Interviewer: The target is bacterial ClpS, the adapter protein of the ATP-dependent Clp protease. Its sequence is: MGKNSTGSQSENLTVDQHKEKLQPPSMYKVLLNNDDYTPMEFVIDVLQKFFSYDIERATQLMLTVHYQGKAICGVFSAEVAETKVVQVNRYARENEHPLLCTLEKA

The binder is a nanobody, numbered sequentially along its chain rather than by an antibody scheme. It starts as: EVQLVESGGGVVQPGGSLRLSCAASGFTDDDILQAWYRQAAGIERELIASISRKGYKYYVDSVKGRFTISRDNSENTMYLQMNSLRAEDTGLYYCARIRLTGFPQFYWGQGTLVTVSS

This is the structural model for those sequences.
Amino acid sequence: MGKNSTGSQSENLTVDQHKEKLQPPSMYKVLLNNDDYTPMEFVIDVLQKFFSYDIERATQLMLTVHYQGKAICGVFSAEVAETKVVQVNRYARENEHPLLCTLEKA
Amino acid sequence: EVQLVESGGGVVQPGGSLRLSCAASGFTDDDILQAWYRQAAGIERELIASISRKGYKYYVDSVKGRFTISRDNSENTMYLQMNSLRAEDTGLYYCARIRLTGFPQFYWGQGTLVTVSS
Repeated sequence: MGKNSTGSQSENLTVDQHKEKLQPPSMYKVLLNNDDYTPMEFVIDVLQKFFSYDIERATQLMLTVHYQGKAICGVFSAEVAETKVVQVNRYARENEHPLLCTLEKA
Repeated sequence: EVQLVESGGGVVQPGGSLRLSCAASGFTDDDILQAWYRQAAGIERELIASISRKGYKYYVDSVKGRFTISRDNSENTMYLQMNSLRAEDTGLYYCARIRLTGFPQFYWGQGTLVTVSS
């Protein structure tokens, strides 16, 4: 028989991990990667359009991509991160740029 | 015209501190970012820190926690406080301004030498 949950009404806490083992959702870093062909101003545009950075922060992050090879643009749940990657890569290809957006587990 | 002049470099022992200054003139509304770069012998110039007009700061991982970028708008001066200096911090330090008129334009100072040695 289960025991009383912490805080009385959280018996859901005791209904056991055989039923719902609560783990934090996995988070993913979304990254932009440097290349020799994508213009700096396009990278700034992507950062503003898909990650809501203002021009100053977007320029700052673009310099990180350019000089450090890549930069984390944000950390999201798996579904949101995947959506961001697809949207950015599609936008880049529509504008004929090789810019590559990727994700990795945080 | 934009002019940037660095000062404050010198010779310091490992673990020591230096404060670099970058005096600027010729500001426009298009100057959105100020930055410090360094260049060691035989290596490409690398970005190490930046600060935006609104105060957003960036540091490369190798200097986080040791270096602090700041500015004094009343004197048109940017600073780099460098603490816990290491031999690998040796190099020529440049300040830069990034102007955005369609695309990023870089303006550079002449550099100030920092030597960290025993």

Where does it sit?

Designer: On a mostly helical surface of ClpS that mixes charged, polar and hydrophobic side chains. The structures and binding effects are all model predictions, so experiments might show something different.

Interviewer: What does the first step, Leu33Thr+Ile51Thr, do to the binder?

Designer: Leu33 in CDR1 rests against target Thr59, Gln60 and Leu63, while Ile51 in CDR2 only grazes Gln60. The variant is a poorer predicted binder than the start and has no reliable pose. Losing leucine's hydrophobic bulk may matter, but the two effects cannot be separated.

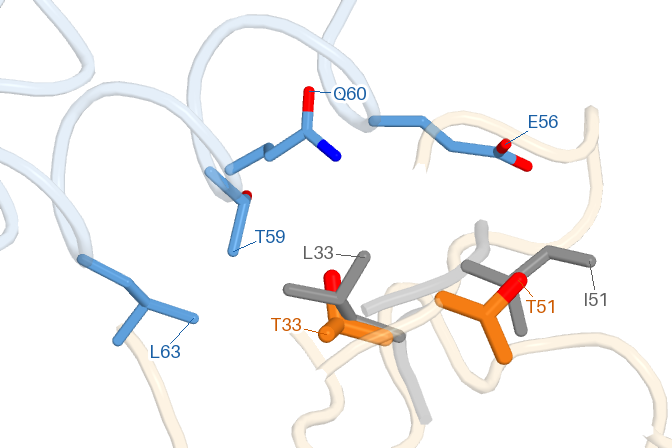
Leu33Thr+Ile51Thr, with old side chains in gray, new ones in orange, and target Glu56, Thr59, Gln60 and Leu63 in blue. Dashes in these pictures mark polar contacts in a single prediction; only those that persist from model to model count as bonds in the text.

Interviewer: What about Lys54Arg+Ile98Leu?

Designer: Lys54 in CDR2 forms a salt bridge with target Asp54 and meets target Glu56 through packing and a backbone hydrogen bond. Ile98 in CDR3 touches target Leu63. This pair gives a poorer predicted binder. Charge and hydrophobicity are preserved, so shape may be responsible, though there is no dependable pose to inspect.

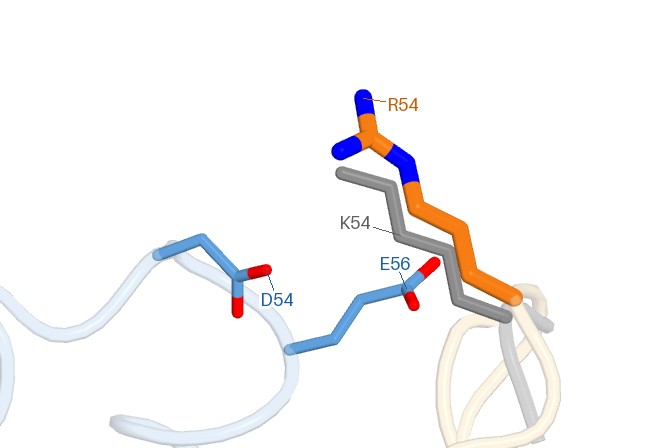
Lys54Arg beside target Asp54 and Glu56.

Interviewer: And Ser52Asn?

Designer: Ser52 in CDR2 lies against target Glu56 and hydrogen bonds to it. With asparagine, the nanobody is a poorer predicted binder, and its placement is uncertain. An amide can also form hydrogen bonds, but it may fit this spot less well than a compact hydroxyl.

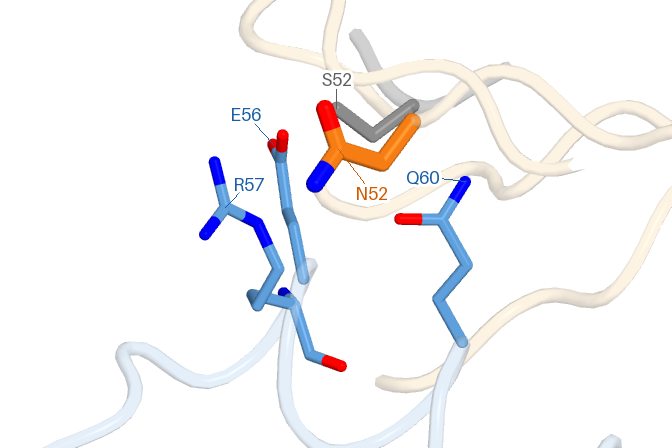
Ser52Asn laid onto the earlier design's pose, near target Glu56, Arg57 and Gln60.

Interviewer: How does Ser52Asp fare?

Designer: It replaces the same serine that bonds to target Glu56. The result is again a poorer predicted binder without a settled pose. Aspartate normally cannot donate a side-chain hydrogen bond, and its negative charge would plausibly repel the glutamate.

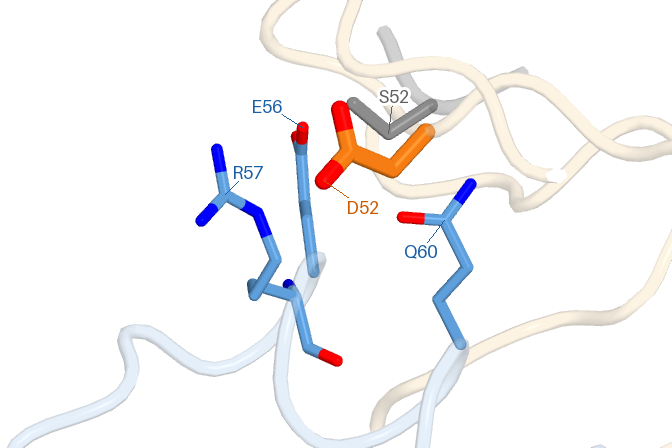
Ser52Asp overlaid on the earlier design's pose, with target Glu56, Arg57 and Gln60.

Interviewer: What happens with Arg53Tyr+Ile98Leu?

Designer: Arg53 in CDR2 makes a salt bridge and a backbone hydrogen bond with target Glu56, and binder Ile98 contacts target Leu63. The variant is a poorer predicted binder that cannot be placed with confidence. Tyrosine cannot form that salt bridge, but Ile98Leu appears in both this pair and an earlier losing one, so either substitution could be responsible.

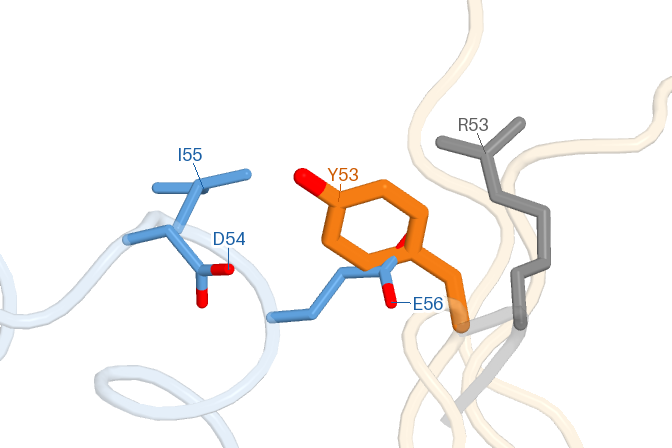
Arg53Tyr laid onto the earlier design's pose, near target Asp54, Ile55 and Glu56.

Interviewer: And Ser50Arg+Tyr58Ser?

Designer: Both are in CDR2. Ser50 hydrogen bonds to target Gln60, including through backbone, and Tyr58 leans on target Gln60 and Thr64. Together the substitutions make a poorer predicted binder with no trustworthy pose. Arginine might crowd the glutamine, while serine might give up the ring's packing.

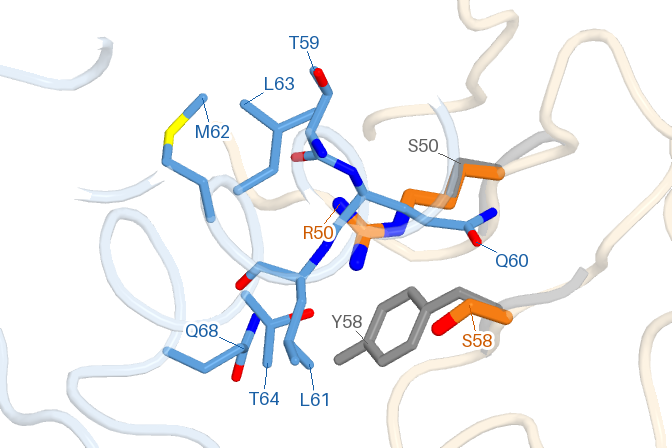
Ser50Arg+Tyr58Ser overlaid on the earlier design's pose, with target residues including Gln60, Leu63 and Thr64.

Interviewer: What does Ile32Asn do?

Designer: Ile32 in CDR1 sits against target Thr59. The asparagine version is a poorer predicted binder. Its contacts are unresolved, but a polar amide is probably a less suitable neighbor for threonine's methyl group than a hydrocarbon side chain.

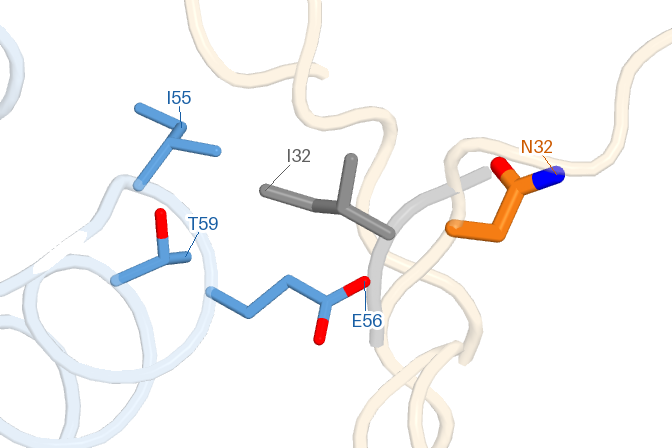
Ile32Asn near target Ile55, Glu56 and Thr59.

Interviewer: How about Tyr58Arg?

Designer: This exchanges the binder ring lying on target Gln60 and Thr64 for a flexible, charged chain. It yields a poorer predicted binder, again with an uncertain pose, perhaps because arginine covers that surface less well. The start remains the best design so far.

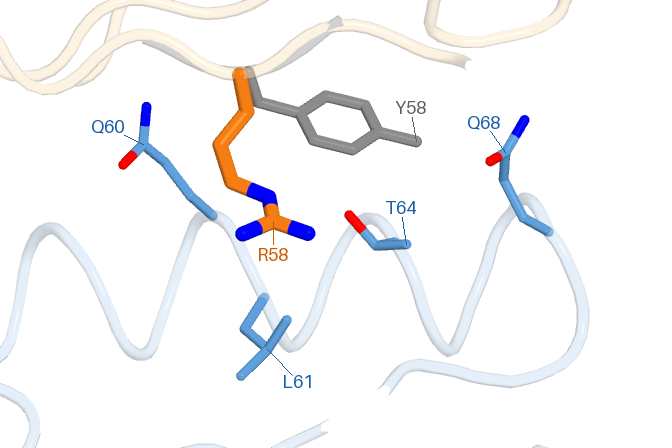
Tyr58Arg with target Gln60, Leu61, Thr64 and Gln68.

Interviewer: What comes of Ser52Thr?

Designer: Binder Ser52 touches target Glu56 and hydrogen bonds to it. Threonine makes a far better predicted binder, which becomes the best design so far. The new side chain packs against target Glu56, Arg57 and Gln60, although the hydrogen bond disappears, as does binder Arg53's salt bridge to Glu56. The added methyl group likely fills a small space in this design without the demands of an amide or a charge.

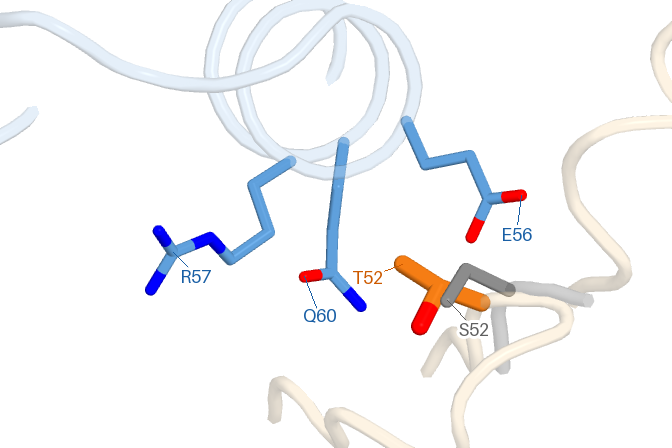
Ser52Thr beside target Glu56, Arg57 and Gln60.

Interviewer: With Thr52 carried forward, what does Pro104Leu do?

Designer: Pro104 in CDR3 touches target Met40. The variant is a better predicted binder, so this substitution is kept too. Leu104 reaches both Met40 and Ile44 on the target and makes a backbone hydrogen bond to target Glu41, while binder Phe106 loses contact with target Tyr67. Leucine probably covers the hydrophobic patch more fully, and unlike proline it has a backbone NH available for bonding.

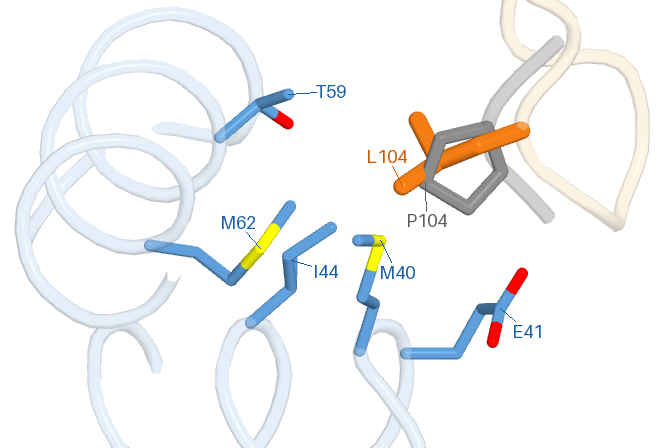
Pro104Leu with target Met40, Glu41, Ile44, Thr59 and Met62.

Interviewer: And Thr101Arg?

Designer: Thr101 in CDR3 has no consistent contact with ClpS. The variant is a comparable predicted binder to the best design so far and is not kept. Arginine finds no lasting partner either, which suggests that this position lies outside the interface.

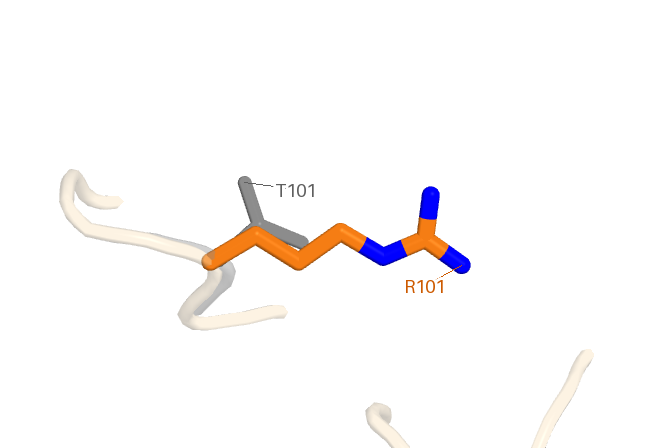
Thr101Arg, with no target residue close enough to be drawn.

Interviewer: What about Lys54Tyr?

Designer: Binder Lys54 has its salt bridge to target Asp54 and its backbone hydrogen bond to target Glu56. Predicted binding is about the same with tyrosine, so lysine stays. Tyrosine hydrogen bonds to Asp54 and lies against both acidic residues, while binder Thr52 loses contact with target Gln60. The new contacts may roughly offset the lost ones, so a positive charge seems optional here.

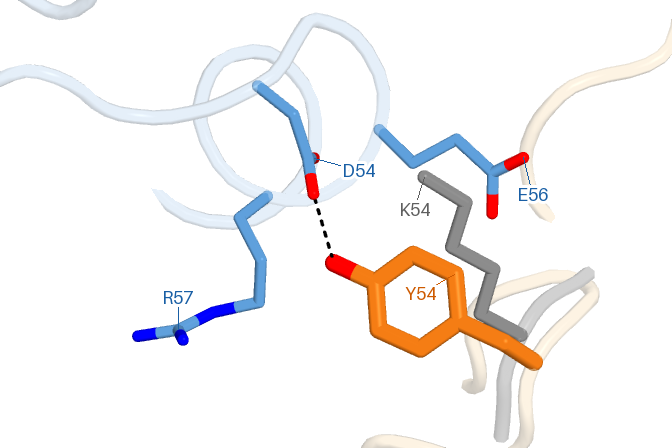
Lys54Tyr near target Asp54, Glu56 and Arg57.

Interviewer: How does Arg53Lys fare?

Designer: Binder Arg53 now meets target Glu56 through packing and a backbone hydrogen bond. Lysine gives a similar predicted binder and is not carried forward. It keeps both interactions, though binder Ile32 loses a contact with Glu56. Apparently neither interaction needs arginine's particular head group.

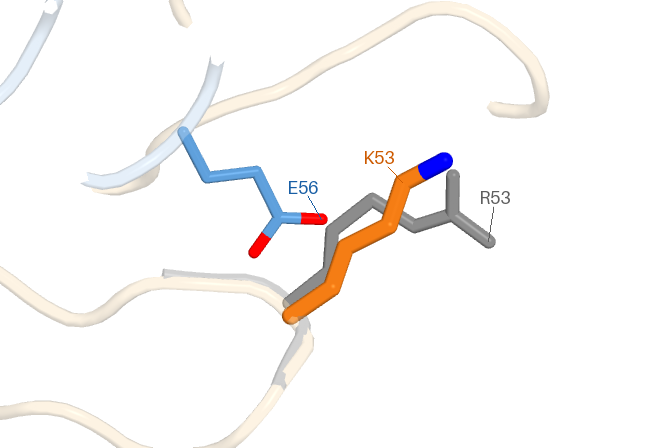
Arg53Lys beside target Glu56.

Interviewer: What happens with Leu33Phe+Tyr56Arg?

Designer: Binder Leu33 rests on target Thr59 and Gln60. Tyr56 in CDR2 lies against target Arg57 and has a backbone hydrogen bond to Gln60. This is a far poorer predicted binder, with no reliable pose. Phenylalanine may be too bulky, and the new arginine may repel target Arg57, but this step isolates neither effect.

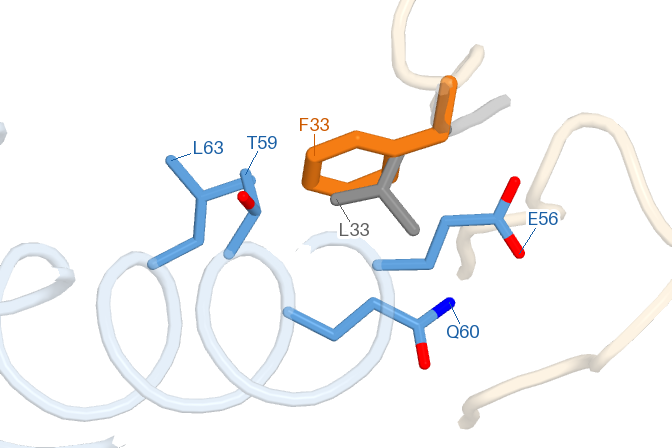
Leu33Phe with target Glu56, Thr59, Gln60 and Leu63.

Interviewer: And Ser50Pro?

Designer: Binder Ser50 holds target Gln60 through side-chain and backbone hydrogen bonds. Proline makes a far poorer predicted binder. It touches Gln60 and keeps the backbone bond, but the other bond is gone, and binder Ile32 loses contact with target Glu56. The missing hydroxyl is a likely cause, and proline's ring may also strain the strand.

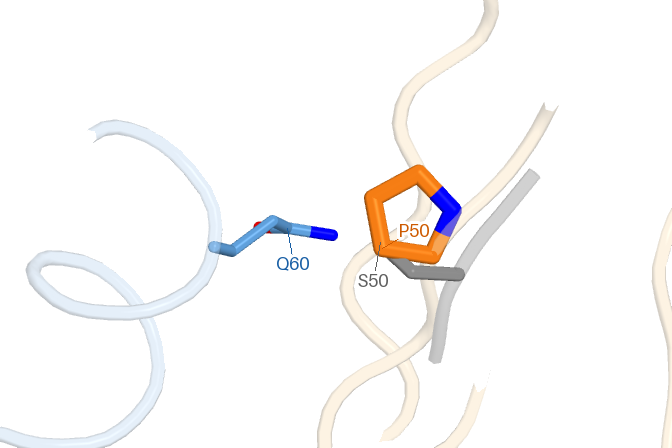
Ser50Pro beside target Gln60.

Interviewer: What does Ser50Gln do?

Designer: It replaces that same serine bonded to target Gln60, and the outcome is a poorer predicted binder. The new glutamine touches Gln60 without either hydrogen bond. Binder Leu33, Leu47 and Arg53 lose their packing against target Thr59, Leu63 and Glu56, respectively, although binder Lys54 gains packing against Glu56. The longer side chain seems to shift the interface, so polarity alone is probably not enough. Serine stays.

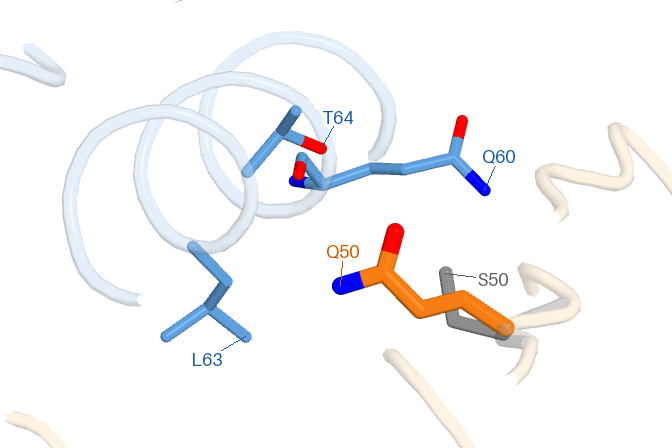
Ser50Gln near target Gln60, Leu63 and Thr64.

Interviewer: How about Thr52Ser+Lys57Met?

Designer: Binder Thr52 currently contacts target Glu56 and Gln60, while Lys57, also in CDR2, only brushes Gln60. The pair gives a better predicted binder and is kept. Ser52 packs against Glu56 and regains its hydrogen bond, and Met57 still hardly reaches Gln60.

Elsewhere, binder Tyr37 gains a hydrogen bond to target Tyr67, and binder Lys54 gains packing against Glu56. Binder Ile32 and Arg53 stop packing there, and binder Ser50 loses its backbone bond to Gln60. Neither substitution can take the credit alone, and the contacts do not clearly explain the gain, given threonine's earlier advantage over serine.

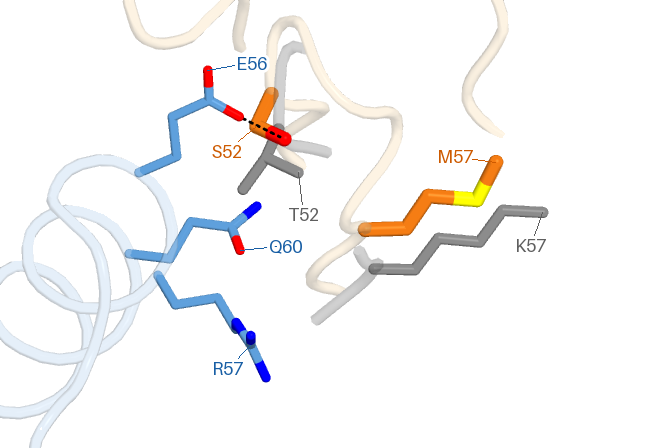
Thr52Ser+Lys57Met with target Glu56, Arg57 and Gln60.

Interviewer: Which design is best overall?

Designer: That one, a far better predicted binder than the start. With position 52 back to serine, it differs only by Lys57Met+Pro104Leu, and its interface is modelled with confidence. Its sequence is: EVQLVESGGGVVQPGGSLRLSCAASGFTDDDILQAWYRQAAGIERELIASISRKGYMYYVDSVKGRFTISRDNSENTMYLQMNSLRAEDTGLYYCARIRLTGFLQFYWGQGTLVTVSS

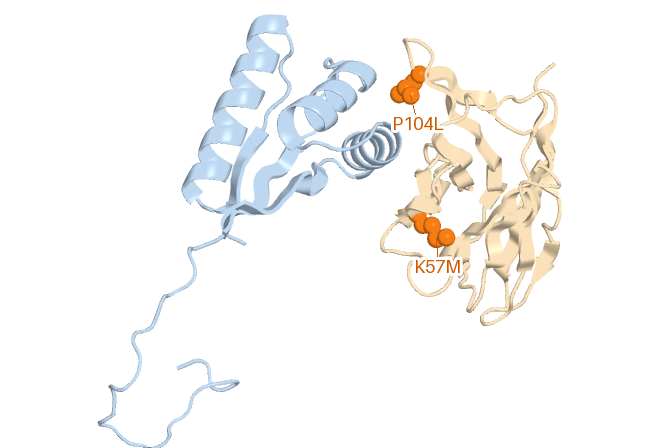
The final complex, with the target in pale blue, the binder in pale orange, and the side chains changed by Lys57Met+Pro104Leu as orange spheres.

Interviewer: What does this target want from a binder?

Designer: The predictions favor compact hydroxyl side chains in CDR2: serine at binder position 50 facing target Gln60, and serine or threonine at 52 facing target Glu56. Threonine leads in the starting background, while the best design pairs serine with binder Met57. At binder position 54, lysine or tyrosine can partner target Asp54, and binder Tyr56 lies over target Glu56 and Arg57.

Around that polar center, they favor hydrophobic packing. Leucine at binder position 104 covers target Met40 and Ile44, binder Leu100 meets target Ile55, and binder Phe106 meets target Met40 and Leu63. Ile32 and Leu33 in CDR1 rest on target Thr59, and framework Tyr37 and Leu47 on target Tyr67.

On the binder, the predictions argue against proline or glutamine at 50, asparagine or aspartate at 52, asparagine at 32 and arginine at 58. Replacing Leu33, Tyr56 or Ile98 also looks risky, though that evidence comes only from paired substitutions.